The target was a lysozyme inhibitor LprI family protein from Burkholderiaceae.

Target sequence: MDLYKQCRDKTTTAQQRTCFPAAVQQSEIELAAAEQDTRADLEELEAVSQGSRALRPVQAFDEAARAFRAFREAERQRVLTSYGSGNGGGLAAAETVIRMNLERADALAEEASTR

Starting antibody Fv, numbered sequentially along each chain: VH: QVQLVQSGAEVKKPGSSVKVSCKASGGTILIDADGWVRQAPGQGLEWVGSVRWIFEKLNYARKFQGRVTITADKSSNIAYMELTSLRFEDTAVYYCARYNPRHRRARRRGRRKERTVWGQGTTVTVSS VL: QSALTQPPSASGSPGQSVTISCTGTYNDVGDMDSVSWYQQHAGKVPKLMIFEVSNRASGVPDRFSGSKSGNTASLTVSGLQAEDEADYYCSSIDFKNQRLVFGGGTKLTVL

Modelled complex:
């Protein structure tokens, strides 16, 4: 059983909003932690290698992070609106954001663990 | 503070099955991984399997493949591990654990709060 | 073939320091940044002592410390006391295979 069912069964819109924002917030904390670790690794790379610094890997990482957030918002809207006027769009969109955040965090953390 | 509370001790006959529950108080089931670890008498700790609920991703140790099933009731925040075709060597204490499956740098300067939580253990005895 | 290797035993006299090693294979557990240490007295459940290499769990005395160098983590118990006699396990996450891994355990004897 999933977060969607737990939150949908709440009796008020306020209860539903509270349930999903906490899970979304925690997934954003996980993403931020992975980003901090990766960015710190790239800062160290720039500090010890002039050739690497010239390629600007920290700047490229920050651009990718911005692009991810833009895509995440667009995907959230796509999922939300795909439900039309029906129920469940807000909950489906929140679950999509959580999945995207955790998939990105996993990818960044796996790169770090193999280097 | 998340706490994991497991079901009580069980005595089973060879060839039967056992299903151990693990109820979490607080936290969300979706963010971390739920794992199962056992310890036979006089032996070390042995990973049995894990699940990541947001992705519905199950992973079992090769030794238990085909005999173990991990499931969860997300609405009640209860996870289950079922082990079938029980043998005498399956006698062990079975623990559930909730843990962060992602790599963390030791030099990260932010939070240093432990995320891994263990249940109290469930003794399963297989005897005839 | 555990991904984490510990010596099977260690010993020390009261008041001395003892260090228990835990060596990982980089391809299995990476740089060992997720290492935890557990203490287990006979007949008891494991107790978390150290997490993420060097952070003491709540209520753990300062005489327990953790560190790492390369692919080897270390648990140091200083000011050794009789109550420290226990089995000690290191643990890490195998991120590639999404599993918990454990060392074989070290029996610490207080002489």
């Amino acid at each position: 059983m999933d977060l969607y069912k737990q939150c949908r069964d709440k009796t008020t819109t306020a209860q539903q909003r509270t349930c999903f924002p906490a899970a979304v917030q925690q997934s954003e904390i996980e993403l931020a932690a992975a980003e901090q670790d990766t960015r710190a690794d790239l800062e160290e790379l720039e500090a010890v290698s002039q050739g690497s610094r010239a390629l600007r890997p920290v700047q490229a990482f920050d651009e990718a992070a911005r692009a991810f957030r833009a895509f995440r918002e667009a995907e959230r809207q796509r999922v939300l609106t795909s439900y039309g006027s029906g129920n469940g769009g807000g909950l489906a969109a929140a679950e999509t954001v959580i999945r995207m955040n955790l998939e990105r965090a996993d990818a960044l953390a796996e790169e770090a663990s193999t280097r | 503070q998340v706490q994991l509370v497991q079901s009580g001790a069980e005595v089973k006959k060879p060839g039967s099955s056992v299903k151990v529950s693990c109820k979490a108080s607080g936290g969300t089931i979706l963010i971390d991984a739920d794992g199962w670890v056992r310890q036979a008498p006089g032996q070390g700790l042995e990973w049995v399997g894990s699940v990541r609920w947001i992705f519905e991703k199950l992973n079992y140790a090769r030794k238990f493949q085909g005999r173990v099933t991990i499931t969860a009731d997300k609405s009640s925040n209860i996870a289950y591990m079922e082990l079938t075709s029980l043998r005498f060597e399956d006698t062990a204490v079975y623990y559930c654990a909730r843990y962060n499956p992602r790599h963390r740098r030791a030099r990260r300067r932010g939070r240093r709060k432990e995320r891994t939580v263990w249940g109290q253990g469930t003794t399963v005895t297989v005897s005839s | 073939q555990s991904a984490l290797t510990q010596p099977p035993s260690a010993s020390g006299s009261p008041g001395q320091s003892v260090t228990i090693s835990c060596t990982g294979t980089y391809n299995d557990v990476g740089d060992m940044d997720s290492v935890s240490w557990y203490q287990q007295h006979a007949g008891k459940v494991p107790k978390l002592m150290i997490f993420e290499v060097s952070n003491r769990a709540s209520g753990v005395p300062d005489r327990f410390s953790g560190s790492k160098s390369g692919n080897t983590a270390s648990l140091t118990v200083s000011g050794l006391q009789a109550e420290d006699e226990a089995d000690y396990y290191c643990s890490s996450i195998d991120f590639k295979n999404q599993r918990l891994v454990f060392g074989g355990g070290t029996k610490l004897t207080v002489l």

All structures and binding effects described here came from computation, not from experiment.

The first variant combined heavy I54R and R107G, and its predicted affinity was far lower than that of the starting design, the current lead. Heavy I54 had rested against target I98, R99 and L102, while heavy R107 had formed salt bridges with target D41 and E44. The variant could not be placed reliably on the target. A charge in a largely nonpolar patch and a missing charge beside acids were both plausible causes.

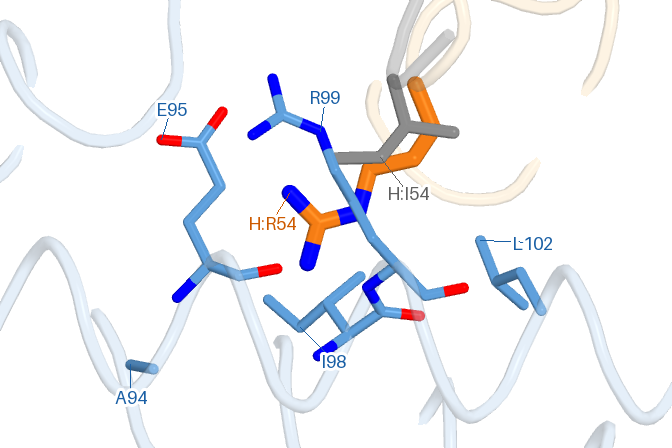
Heavy I54R is overlaid on the earlier pose near target I98, R99 and L102, with the old side chain gray, the new one orange and target residues blue. These views use one predicted model apiece and draw its polar contacts as dashes; only those that persist from model to model count as bonds in the text.

Heavy R105I with R107N came out behind in the prediction. Both arginines had paired with target D41, and heavy R105 had also lain against target D37 and A112. No dependable binding geometry emerged, but neither isoleucine nor asparagine can form a salt bridge, which suggested that this acidic stretch needed a positive partner.

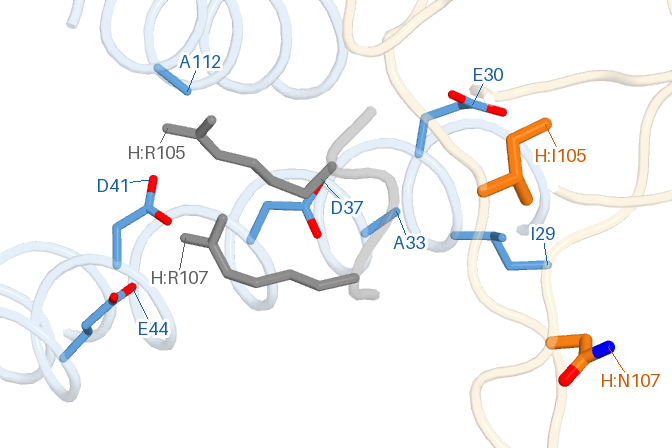
Heavy R105I and R107N are superimposed on the earlier pose beside target D37, D41, E44 and A112.

The single edit heavy R115H was expected to give a weaker binder. The arginine had made a salt bridge with target E30, and the variant's contacts were uncertain. Histidine is shorter and mostly uncharged at neutral pH, so it probably could not sustain that pairing.

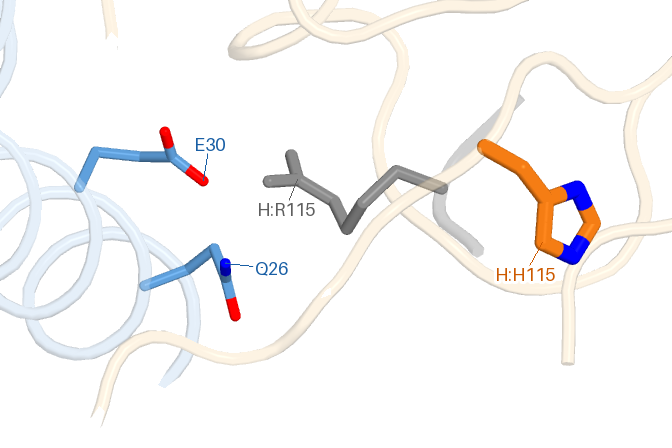
Heavy R115H is shown on the earlier pose with target Q26 and E30.

Pairing heavy R102K with R105Y lowered predicted affinity sharply. Heavy R102 had bridged target E30 and D106 while lying along target A105 and A109. Lysine keeps the charge but lacks the broad guanidinium group that helps arginine span neighboring acids, and tyrosine at heavy 105 offered no charge to target D41. With no trustworthy model of the complex, either edit could have been responsible.

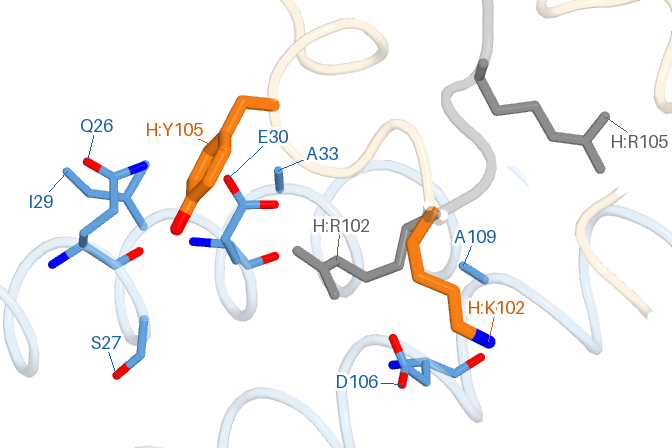
Heavy R102K and R105Y are laid over the earlier pose near target E30, A33, D106 and A109.

A variant carrying heavy R104W and R115I fell far behind in the prediction. Both arginines had been salt-bridged to target E30, and the binding mode was unresolved after their replacement by hydrophobic residues. The drop exceeded that for heavy R115H, consistent with a need for positive charge around this glutamate, although the bulk of tryptophan may also have mattered.

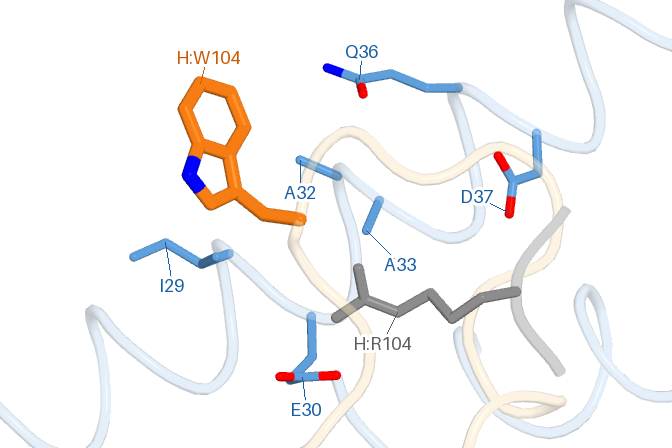
Heavy R104W appears on the earlier pose beside target E30, A33 and D37.

With heavy N100R and R108G, the antibody was expected to be a much weaker binder. Heavy N100 had hydrogen-bonded to target E30, and heavy R108 had leaned on target D37. The new contacts could not be assigned. Another arginine may have crowded an already arginine-rich site, or glycine may have loosened the CDR-H3 loop.

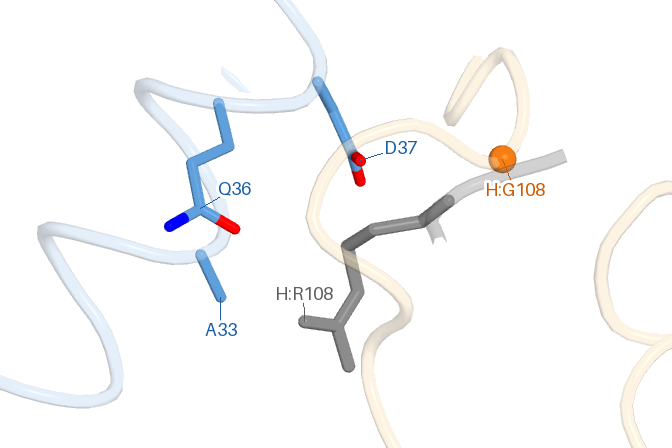
Heavy R108G is overlaid on the earlier pose near target A33, Q36 and D37.

Heavy I31L alone gave a far lower predicted affinity. This CDR-H1 isoleucine had sat against target Q26 and E30, whereas the leucine variant had no well-defined placement. The two side chains are equal in size and similarly nonpolar but branch at different carbons, so shape seemed to be what counted.

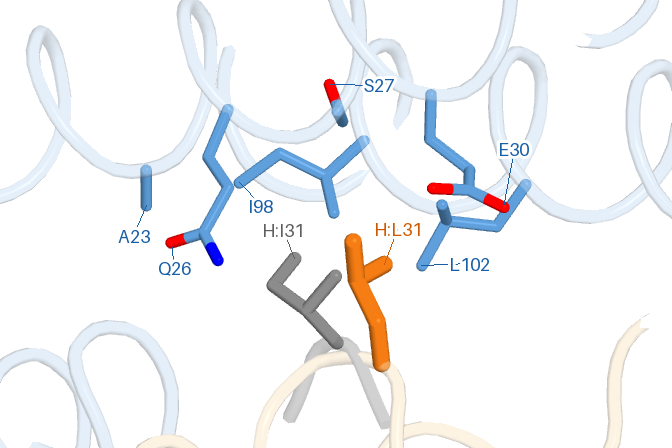
Heavy I31L is shown among target A23, Q26, S27, E30 and L102.

The heavy R52H variant trailed the current lead in the prediction. From CDR-H2, heavy R52 had reached target D106 to form a salt bridge. Where the histidine would sit remained unclear, but, as at heavy 115, a shorter and largely neutral ring was probably a poor partner for a carboxylate.

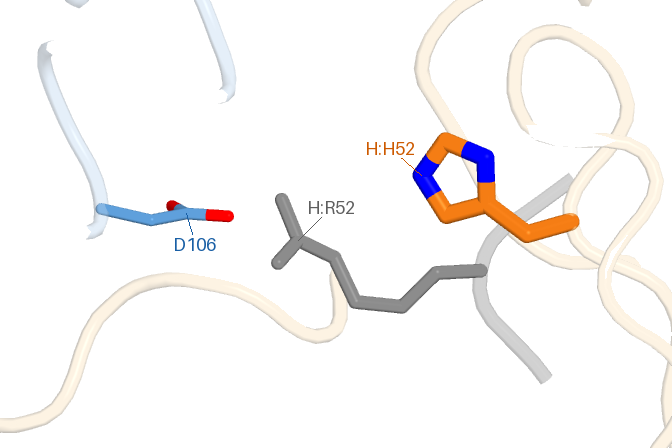
Heavy R52H is shown with target D106.

Heavy R108S left predicted affinity essentially unchanged and was not carried forward. The arginine had touched target D37, while serine made no lasting contact. Elsewhere, light Y26 gained a hydrogen bond to the backbone of target S113, heavy R105 lost its bond to the backbone of target A112, and heavy R102 left target A109. Heavy R108 thus looked dispensable, hinting that the earlier paired loss arose from heavy N100R or from glycine in particular.

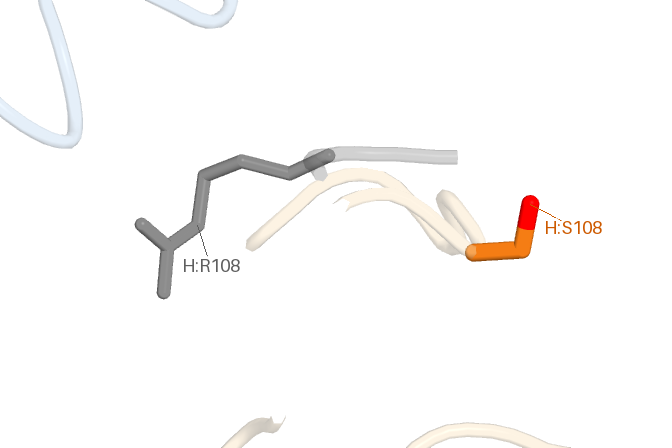
Heavy R108S is shown with the old binder laid onto the new pose and no target residue near enough to draw.

Predicted affinity was lower for heavy F55R. The phenylalanine had covered target L102 and the adjacent R99 and E103, and the variant gave no reliable complex. Although arginine might have paired with target E103, it would also have brought charge close to target R99 and the nonpolar L102, which probably suited a hydrophobic partner better.

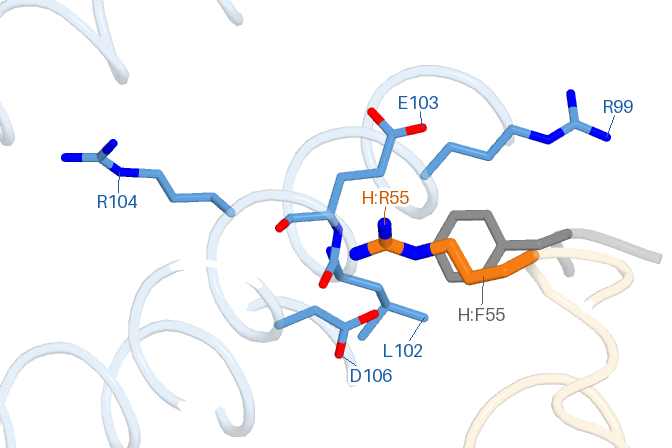
Heavy F55R is superimposed on the earlier pose near target R99, L102 and E103.

Heavy I31R came out far behind in the prediction, so the starting design remained the current lead. Isoleucine's contacts with target Q26 and E30 gave way to an uncertain arrangement. A nearby glutamate does not guarantee that arginine will fit, and this site seemed to prefer a compact side chain.

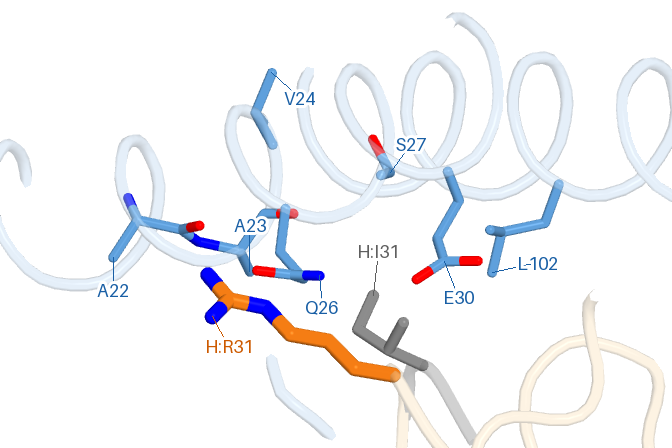
Heavy I31R appears on the earlier pose with target Q26, S27, E30 and L102.

Heavy D34V with F55L came out ahead in the prediction and became the current lead. Leucine met target R99, L102 and E103 just as phenylalanine had, so an aromatic ring appeared unnecessary. Heavy 34 had no persistent target contact before or after, but an unfavorable approach of heavy D32 to target E30 disappeared. Removing a negative charge may have helped against this acidic surface or adjusted CDR-H1, though neither edit was tested alone.

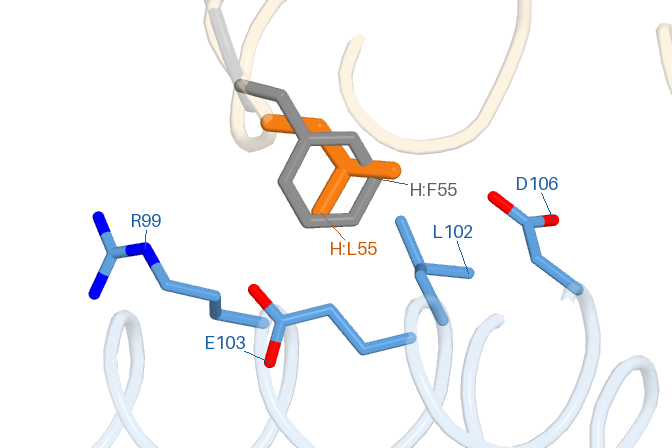
Heavy F55L is shown against target R99, L102, E103 and D106.

Adding heavy G27N and I31M to that design made predicted affinity much lower. Methionine touched target Q26, S27 and L102, as isoleucine did in the current lead. Heavy G27 had only grazed target M1, asparagine found no stable partner, and heavy R108 lost a salt bridge with target D37. These modest changes did not fully explain so large a drop. Methionine's flexibility or the loss of glycine's backbone freedom may have contributed.

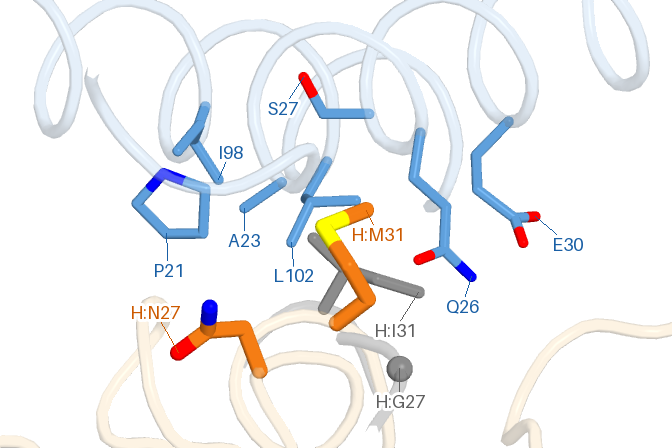
Heavy I31M and G27N are shown with target A23, Q26, S27, E30 and L102.

Heavy I31L, now made on the current lead, was expected to yield a weaker binder. Leucine retained isoleucine's contacts with target Q26, S27 and L102, but heavy K74 came close to the like-charged target R99, and heavy R108 lost touch with target A40. Leucine had now fared worse in both backgrounds, suggesting that isoleucine's branching near the backbone helped seat the antibody.

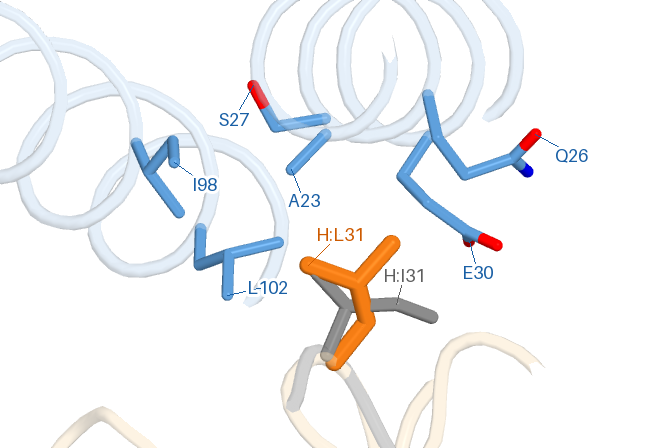
Heavy I31L is shown beside target Q26, S27, I98 and L102.

Predicted affinity was higher with heavy H103R, which joined heavy D34V and F55L in the current lead. Histidine had only brushed target D37 and A109, whereas arginine settled against target S113. Heavy I31 also regained contact with target E30, and heavy I54 with target L102, although heavy D32 again approached target E30. Since the new arginine formed no salt bridge, its longer reach was a plausible source of the gain.

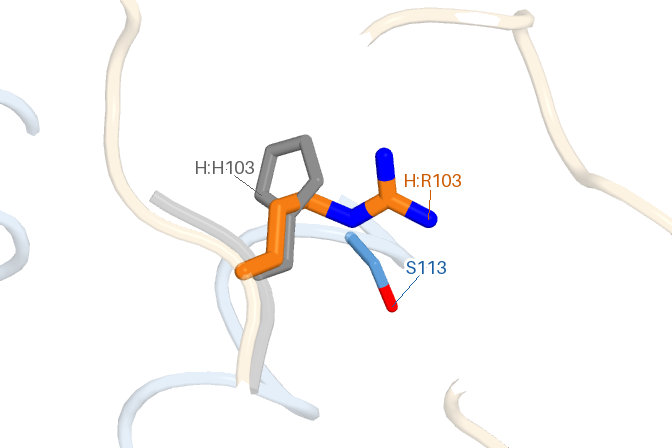
Heavy H103R is shown next to target S113.

The variant with heavy W53P and R105K was expected to be a stronger binder, and both edits were kept. Lysine preserved the salt bridge with target D41, but the packing and backbone hydrogen bond with target D37 were gone. Neither tryptophan nor proline at heavy 53 held a target contact. The antibody shifted, and heavy I31 and I54 moved off target L102. The contacts alone did not explain the improvement; proline may have stiffened CDR-H2, but its effect could not be separated from lysine's.

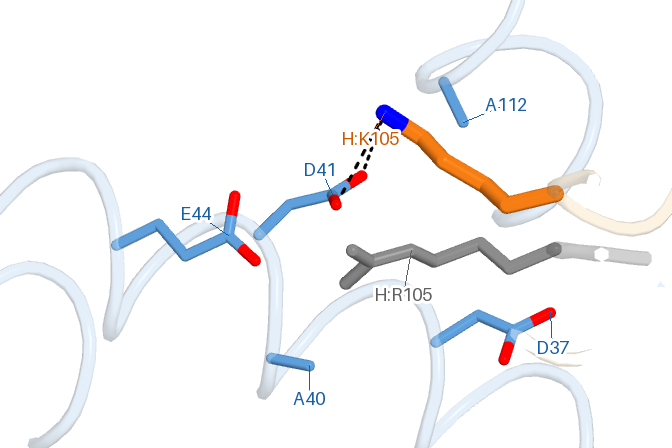
Heavy R105K is shown near target D37, A40, D41 and E44.

That variant was the best overall. It carried heavy D34V, W53P, F55L, H103R and R105K, had a confidently modelled interface, and stood far ahead of the starting design in predicted affinity.

Final sequence: VH: QVQLVQSGAEVKKPGSSVKVSCKASGGTILIDAVGWVRQAPGQGLEWVGSVRPILEKLNYARKFQGRVTITADKSSNIAYMELTSLRFEDTAVYYCARYNPRRRKARRRGRRKERTVWGQGTTVTVSS VL: QSALTQPPSASGSPGQSVTISCTGTYNDVGDMDSVSWYQQHAGKVPKLMIFEVSNRASGVPDRFSGSKSGNTASLTVSGLQAEDEADYYCSSIDFKNQRLVFGGGTKLTVL

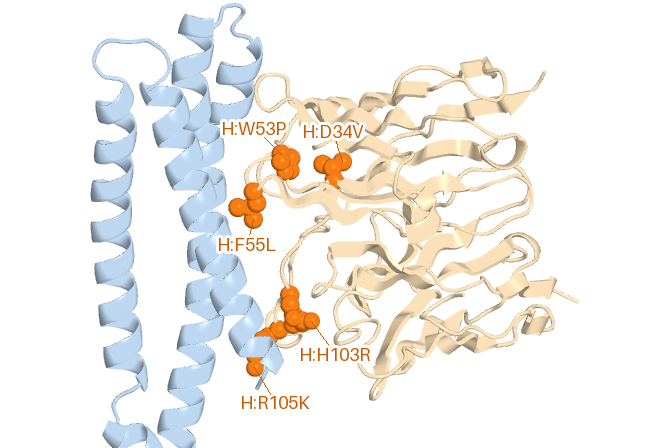
The whole final complex is shown with the target pale blue, the binder pale orange and the side chains that differ from the start as orange spheres.

Against this helical, acidic face, the predictions favored a heavy chain with long, positively charged side chains. In the final model, heavy R102 and R115 paired with target E30, heavy R52 and R102 with target D106, heavy R104 with target D37, and heavy K105 and R107 with target D41. Framework residue heavy K74 paired with target E95. Single edits supported arginine over histidine at heavy 52, 103 and 115, while the evidence at heavy 102, 104, 105 and 107 came from combined edits. Lysine was acceptable at heavy 105, and heavy 108 tolerated serine.

Alongside those charges, the predictions favored nonpolar side chains of suitable shape: isoleucine at heavy 31 against target A23, Q26, S27 and E30, isoleucine at heavy 54 against target E95, I98 and R99, and leucine or phenylalanine at heavy 55 over target L102. Valine at heavy 34 and proline at heavy 53 accompanied predicted gains without steadily touching the target. The changes to avoid, by these predictions, were leucine, arginine and possibly methionine at heavy 31, arginine at heavy 55 and possibly at heavy 54 or 100, and neutral replacements for the side chains that formed salt bridges with target E30, D41 and D106.